The target was a DUF6265 domain-containing protein from Maricaulis, and the sequence used may represent a single domain of it. Its binding site spanned several strands and adjoining loops, with aromatic and aliphatic side chains alongside charged ones.

Target sequence: MTYAILALALMVQSAEAEPVDAGILEQLAWMEGCWRADGFAGEMSECWMRTQSGELVGAFQYSAQGTLQFTEMLMIGTNAEGEFGYHVKHFNRDFTGWESQNEQVTFDYRQISETRIEFRGLVLEFDGPHAFTARLDMRQRDGSLTTEVFEFSRISP

Starting sequence of the 70-residue minibinder: MKTKKELKEELKKAKSLEEALEAVDEYEEANEDAEEDKKVFMFKYIEQPNGSIPLMVFFNNGEFILALLP

Predicted complex (target, then binder):
Amino acid sequence: MTYAILALALMVQSAEAEPVDAGILEQLAWMEGCWRADGFAGEMSECWMRTQSGELVGAFQYSAQGTLQFTEMLMIGTNAEGEFGYHVKHFNRDFTGWESQNEQVTFDYRQISETRIEFRGLVLEFDGPHAFTARLDMRQRDGSLTTEVFEFSRISP
Amino acid sequence: MKTKKELKEELKKAKSLEEALEAVDEYEEANEDAEEDKKVFMFKYIEQPNGSIPLMVFFNNGEFILALLP
Repeated sequence: MTYAILALALMVQSAEAEPVDAGILEQLAWMEGCWRADGFAGEMSECWMRTQSGELVGAFQYSAQGTLQFTEMLMIGTNAEGEFGYHVKHFNRDFTGWESQNEQVTFDYRQISETRIEFRGLVLEFDGPHAFTARLDMRQRDGSLTTEVFEFSRISP
Repeated sequence: MKTKKELKEELKKAKSLEEALEAVDEYEEANEDAEEDKKVFMFKYIEQPNGSIPLMVFFNNGEFILALLP
């Protein structure tokens, strides 16, 4: 029993993560748990957990008029291509995905400060232990950029 | 006279942002006199570094269509 646990720990340690992103991921401890926001005439919620190797993984839902519209699988970490960022795959209600099996939407890491992490086109800002703000850059029909702002509140345990 | 299902199928087949925009424009023209639930509220997209374009079409009733352009 003890040897099986040690062998598993050694295998995890030999699958090394990129060193620079480990410190960044530790600064995002505030993201762990579940959150709710309103937006786009509906509501959304997401939950984040931390993997043994330190990545943040999550699940997201958006609902409108009492009906689930889509879900997301989320990761902040380094993907298989070596890209450190905020990675998303989207799923319809029947679990068919938007992205092909080997594709994802990625917001590349840019920088982090004490209260904020910036990805290309997405900013997450810590607003205290019970709130954070997400700012998502999107293009409108005419090609102009707009920033969608989502104010998340922590869902109490 | 177009349905949300027909628009979704057209968006899944679209090979460019231009084709996707045309599909939405045609849907809006075909539904100009339709009830509010069928009307488009918002069209948003994100240009990815790899050239792919996730897009979202939101309707007045909160329903939406999601598509990923190659």

All structures and binding outcomes described here were computed by a structure prediction model, and none was measured experimentally.

In the starting design, binder strand 1 lay along the target, with a backbone hydrogen bond joining binder Y45 to target R139. Strands 2 and 3 covered target residues including F40, F70, W98 and V105, while D25 and E28 in binder helix 2 formed salt bridges with target R141. Each candidate carried substitutions in the binder and was built on, and compared with, the running best, initially the starting design.

N61Y was predicted to be neutral and was not kept. The asparagine, in a binder loop, had made a backbone hydrogen bond to target Q65, whereas tyrosine rested against that residue, exchanging one kind of contact for another without evident gain.

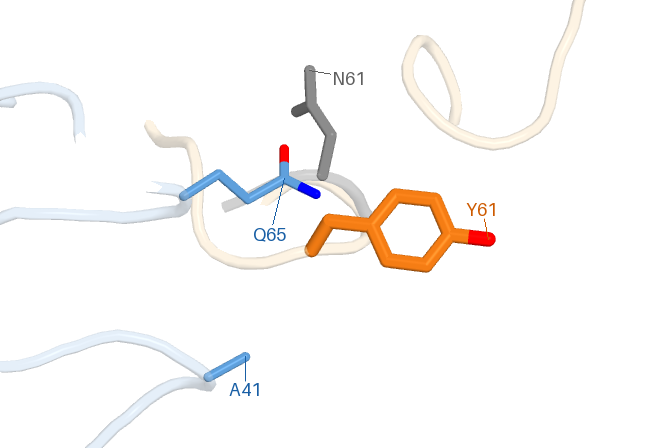
N61Y near target A41 and Q65, with the old side chain in gray, the new one in orange and target residues in blue. Dashes in these pictures mark polar contacts in a single prediction; the text follows the consensus of the predictions, so the two can differ.

P54V, in strand 2, was also predicted to be neutral and was set aside. Proline and valine are both compact and nonpolar, and each lay against target V105.

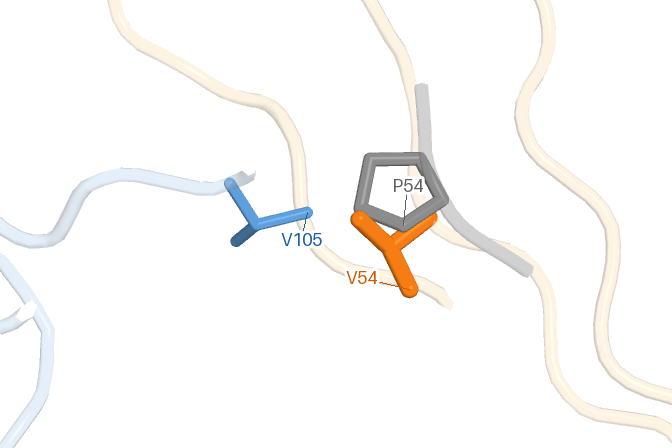
P54V beside target V105.

For F43T, in strand 1, the prediction was again neutral, leaving the running best unchanged. Threonine preserved the contact with target R141, and binder L21 gained a backbone hydrogen bond to the same arginine. The aromatic ring therefore seemed dispensable.

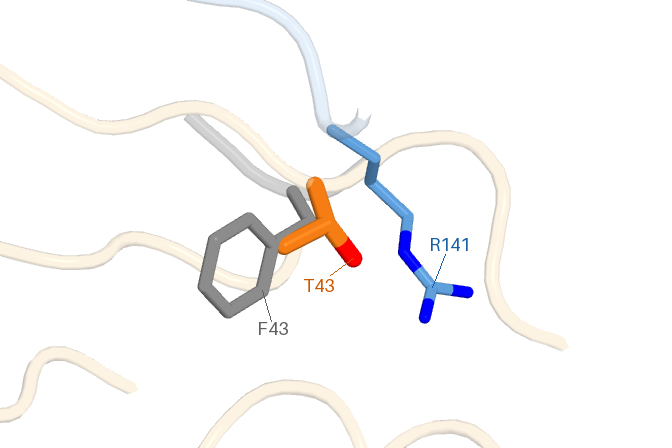
F43T beside target R141.

K44F was predicted to be deleterious. From strand 1, the lysine had lain against target M138, hydrogen-bonded to T146 and formed a salt bridge with E148. The candidate could not be placed reliably on the target, plausibly because phenylalanine can supply neither polar interaction.

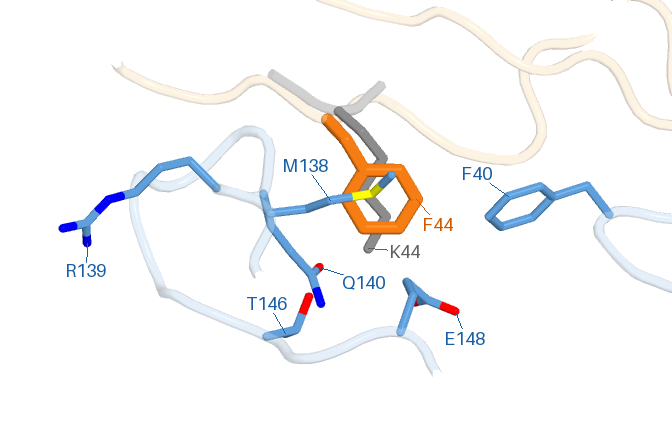
K44F among target F40, M138, R139, Q140, T146 and E148.

The loop substitution P49Y was predicted to be deleterious as well. Proline had rested against target R120, but the tyrosine candidate had no dependable binding geometry. The bulky ring may have been hard to accommodate, although there were no contacts from which to confirm this.

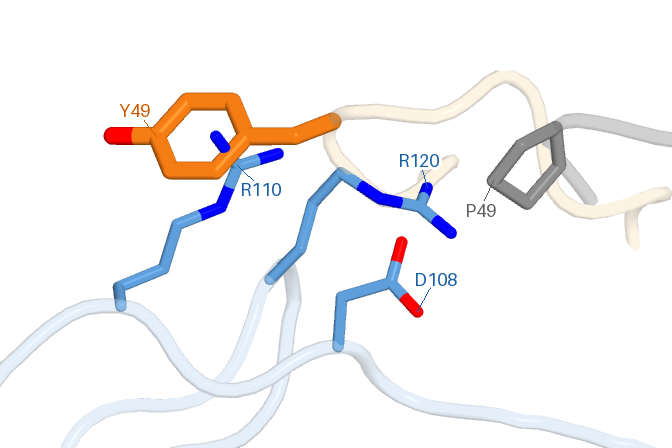
P49Y, overlaid on the earlier design's pose, with target D108, R110 and R120.

Y45H/L66I had a deleterious predicted effect. In strand 1, Y45 had met target R139 through both packing and a backbone hydrogen bond, while L66 in strand 3 had covered target F70 and W98. The candidate's placement was uncertain, and the loss could not be assigned to either substitution.

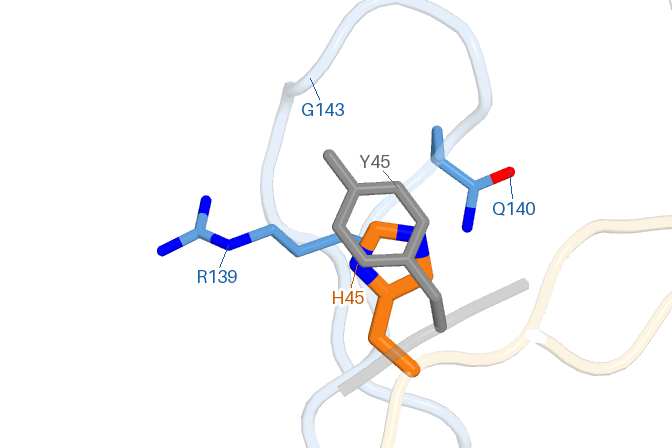
Y45H near target R139, Q140 and G143.

P49Q was predicted to be neutral and was not adopted. Glutamine leaned on target R120 as proline had. The loop thus appeared not to require proline, suggesting that the earlier difficulty lay with tyrosine's size or shape.

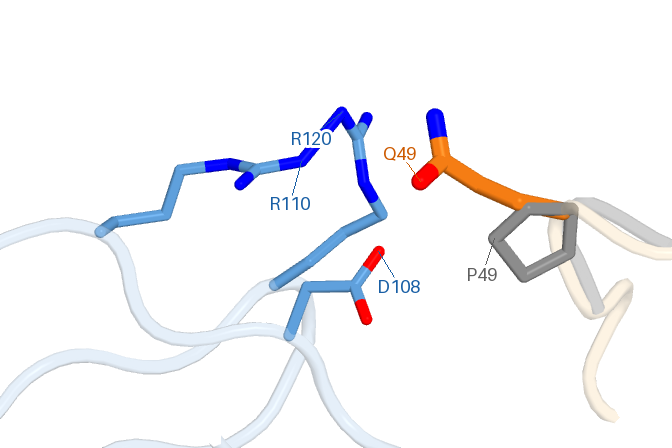
P49Q with target D108, R110 and R120.

The strand 1 pair Y45W/E47D was predicted to be deleterious. Both original residues had engaged target R139, the glutamate through a salt bridge, and the altered binder found no well-defined position. A larger ring or a shorter acid might have disturbed this pairing, but their effects were not separated.

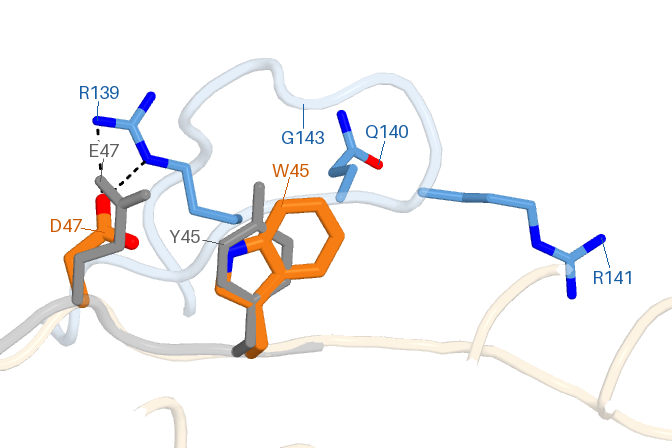
Y45W/E47D near target R139, Q140, R141 and G143.

L68Y was predicted to be beneficial, and this candidate became the running best. Leucine in strand 3 had contacted only target E99. Tyrosine kept that contact, extended it to target W98 and E103, and hydrogen-bonded to E103. A ring tipped with a hydroxyl probably suited this mixed aromatic and acidic loop better than a purely aliphatic side chain.

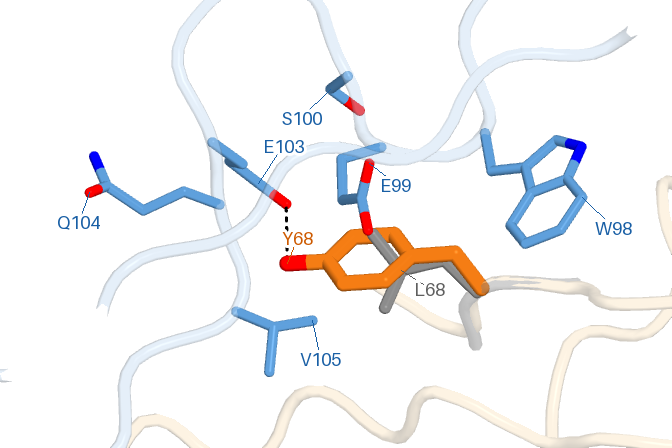
L68Y with target W98, E99, S100, E103, Q104 and V105.

F64V, also in strand 3, had a beneficial predicted effect and was carried forward. In the running best, phenylalanine had contacted target Y62 and F70. Valine retained both contacts and added a backbone hydrogen bond to target Q69. Its smaller size and preference for strand conformations may have helped the backbone settle against the target.

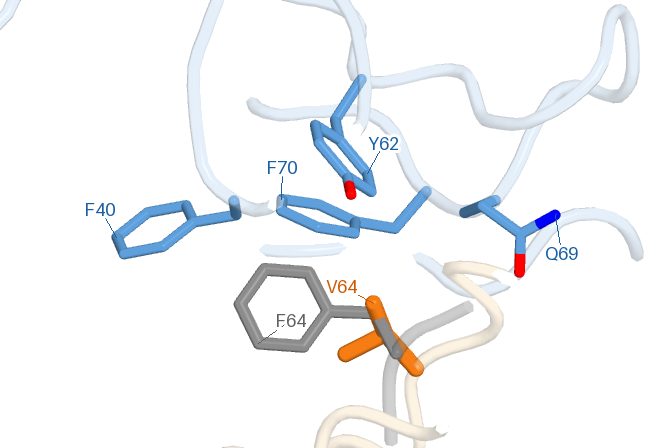
F64V among target F40, Y62, Q69 and F70.

K44F, repeated on this new background, was predicted to be strongly deleterious. Phenylalanine still touched target M138, but the hydrogen bond to T146 and the salt bridge with E148 disappeared. Packing was also lost between binder I46 and target M138, and between binder E47 and target R139. The lysine's charged tip apparently helped hold this stretch of strand 1 in place.

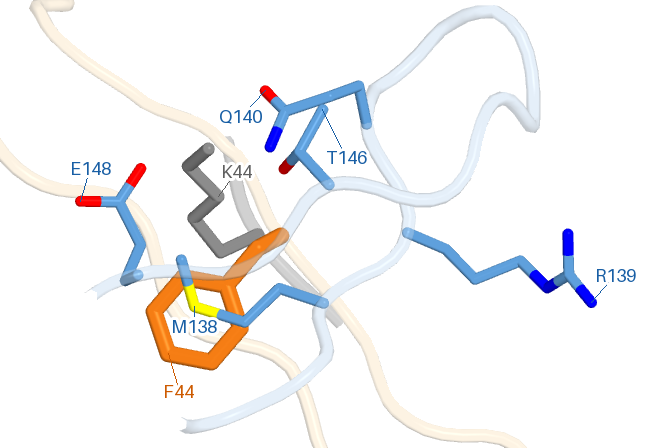
K44F with target M138, R139, Q140, T146 and E148.

L66P was predicted to be beneficial and entered the running best. Leucine had contacted target F70 and W98, with a backbone hydrogen bond to the latter. Proline kept only the packing against W98, and binder E47 ceased to pack against target R139. These losses did not explain the improvement, though proline may have restrained strand 3 in a favorable shape.

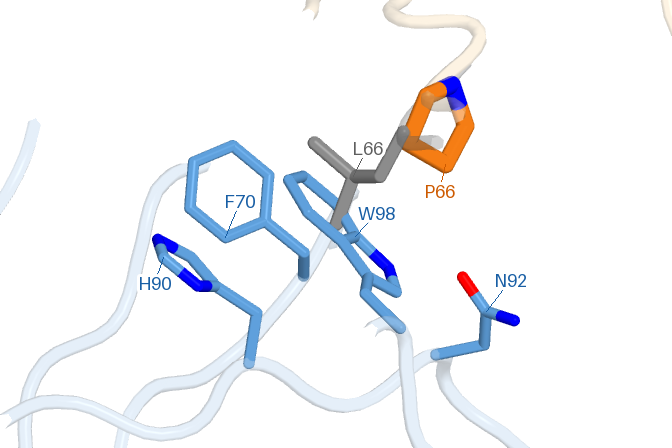
L66P near target F70, H90, N92 and W98.

The prediction for M56I/N60I was neutral, and neither substitution was retained. Methionine in strand 2 had reached target F70, W98 and M138, whereas the shorter isoleucine reached only W98. Loop position 60 lost its marginal contact with target A41, and binder V64 parted from target Y62. The interface seemed to tolerate some thinning of its hydrophobic contacts.

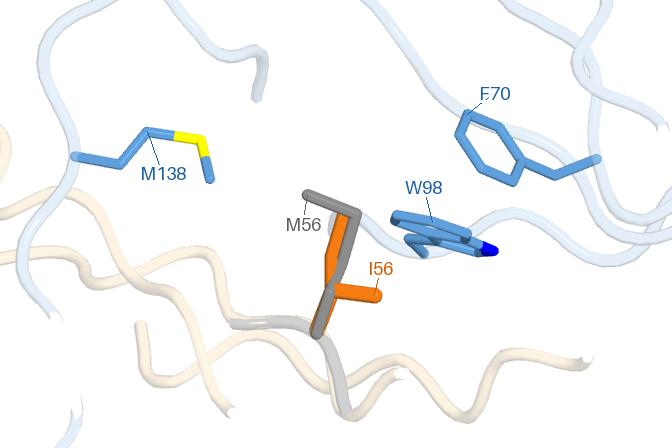
M56I with target F70, W98 and M138.

E47L was predicted to be neutral, so glutamate stayed. Leucine replaced the salt bridge to target R139 with nonpolar contact, and binder K44 no longer touched target Q140. Arginine offers an aliphatic stem as well as a charge, which may explain why either partner served.

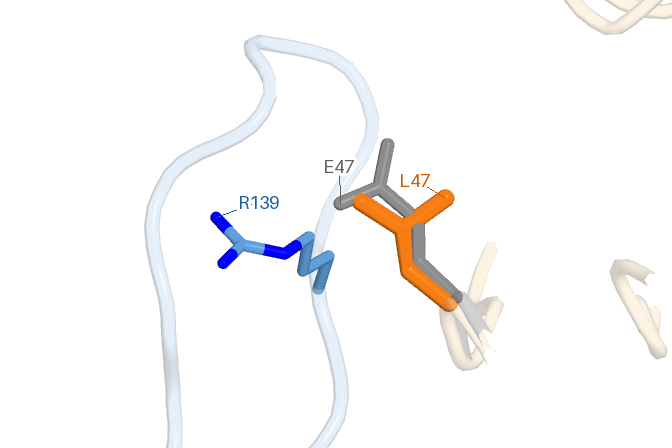
E47L beside target R139.

Y68H likewise gave a neutral prediction and was not kept. Histidine lost tyrosine's packing against target W98 and E103 but preserved the contact with E99 and the hydrogen bond to E103. Because leucine had lacked that bond, it was a plausible source of the earlier gain at this position.

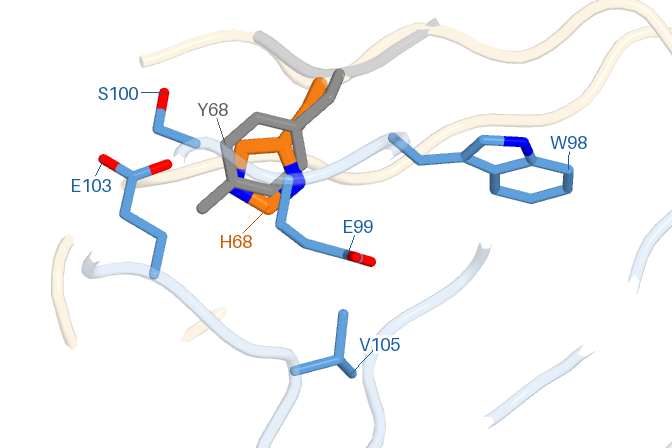
Y68H with target W98, E99, S100, E103 and V105.

N60S was predicted to be neutral and left the running best as it was. Asparagine and serine each only grazed target A41, consistent with a loop position at the margin of the interface.

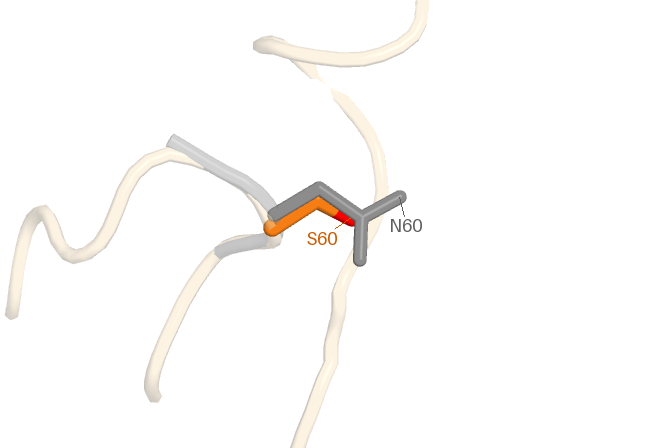
N60S, with no target residue near enough to be drawn.

F43Y was predicted to be deleterious. In the running best, phenylalanine had only brushed target R139, Q140 and R141. Tyrosine lay against R141 and hydrogen-bonded to it, while binder E47 regained its packing against target R139. The added contacts did not account for the decline.

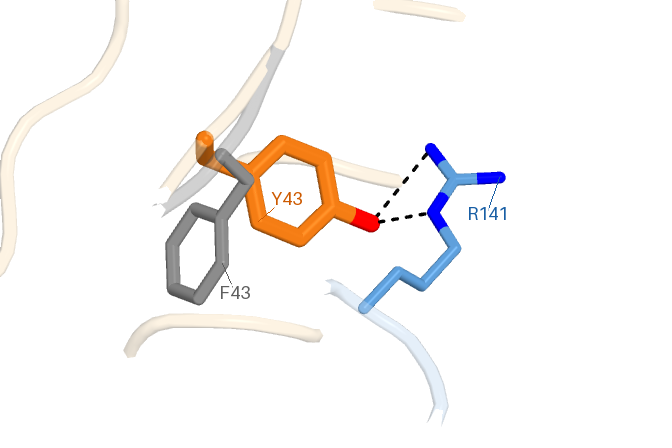
F43Y beside target R141.

F43V/P54V was predicted to be beneficial, and both substitutions were kept. Binder V43 rested against target R141 in place of phenylalanine's glancing contacts, and binder V54 reached target W98 and E99 in addition to V105. Elsewhere, binder I46 gained contact with target L136, and binder Y68 with target S100. Binder K44 lost contact with target Q140, and binder E47 lost its salt bridge to target R139. Two strand-favoring valines may have improved the fit of the sheet as a whole. Neither could be credited alone, since F43V was never tested singly and P54V had been neutral on an earlier background.

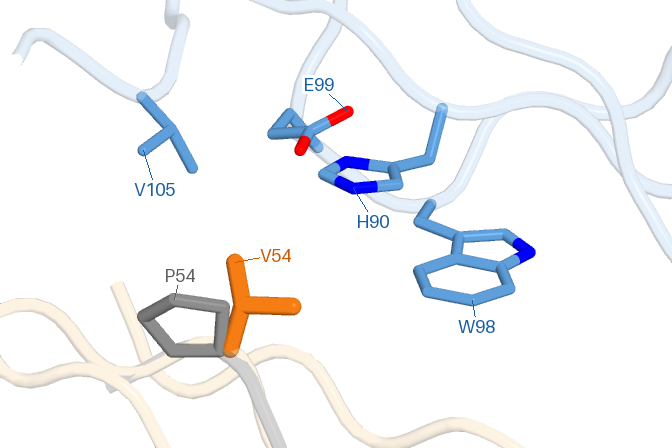
P54V among target H90, W98, E99 and V105.

N61L had a neutral predicted effect and was not adopted. Asparagine had only skimmed target A64 and Q65, and leucine made fuller contact with Q65. As with tyrosine, packing from this loop position brought no apparent advantage.

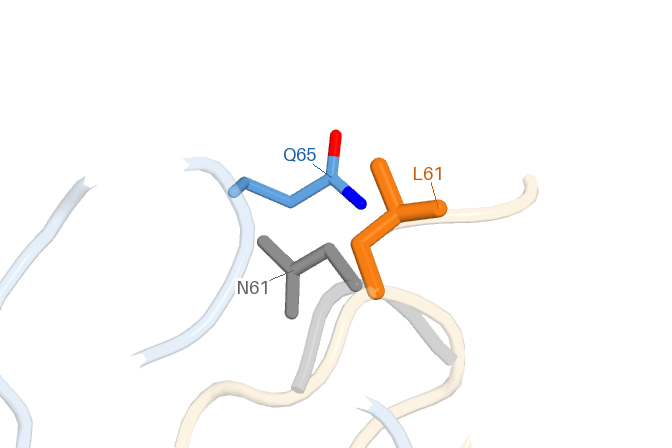
N61L beside target Q65.

The best design overall carried F43V/P54V/F64V/L66P/L68Y. It was predicted to be far better than the starting design, and its interface was modelled with confidence.

Final sequence: MKTKKELKEELKKAKSLEEALEAVDEYEEANEDAEEDKKVFMVKYIEQPNGSIVLMVFFNNGEVIPAYLP

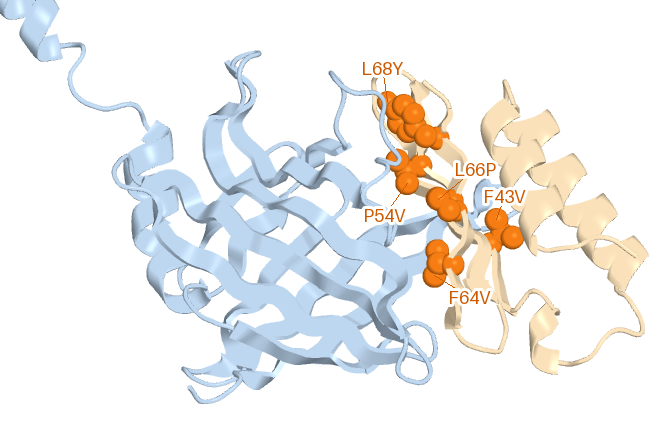
The final complex, with the target in pale blue, the binder in pale orange and side chains that differ from the start as orange spheres.

Taken together, the predictions favored a binder whose strand 1 paired with the backbone of target R139 through Y45 and placed a lysine at position 44, within reach of target M138, T146 and E148. In the best design, binder I46 also covered target F107, L136 and M138, binder M42 and F58 met target F40, and the acids at binder positions 25 and 28 paired with target R141, although these positions were not varied. Compact nonpolar residues were favored across the sheet: valine at 64 against target Y62 and F70, proline at 66 against target W98, and valines at 43 and 54, taken together. Position 68 was best served by a ring able to hydrogen-bond to target E103, either tyrosine or histidine.

Binder positions 60 and 61 tolerated the substitutions tried, as position 47 did leucine and position 49 glutamine. The predictions disfavored phenylalanine at 44 most clearly, along with tyrosine at 43 or 49 and both paired substitutions that replaced Y45.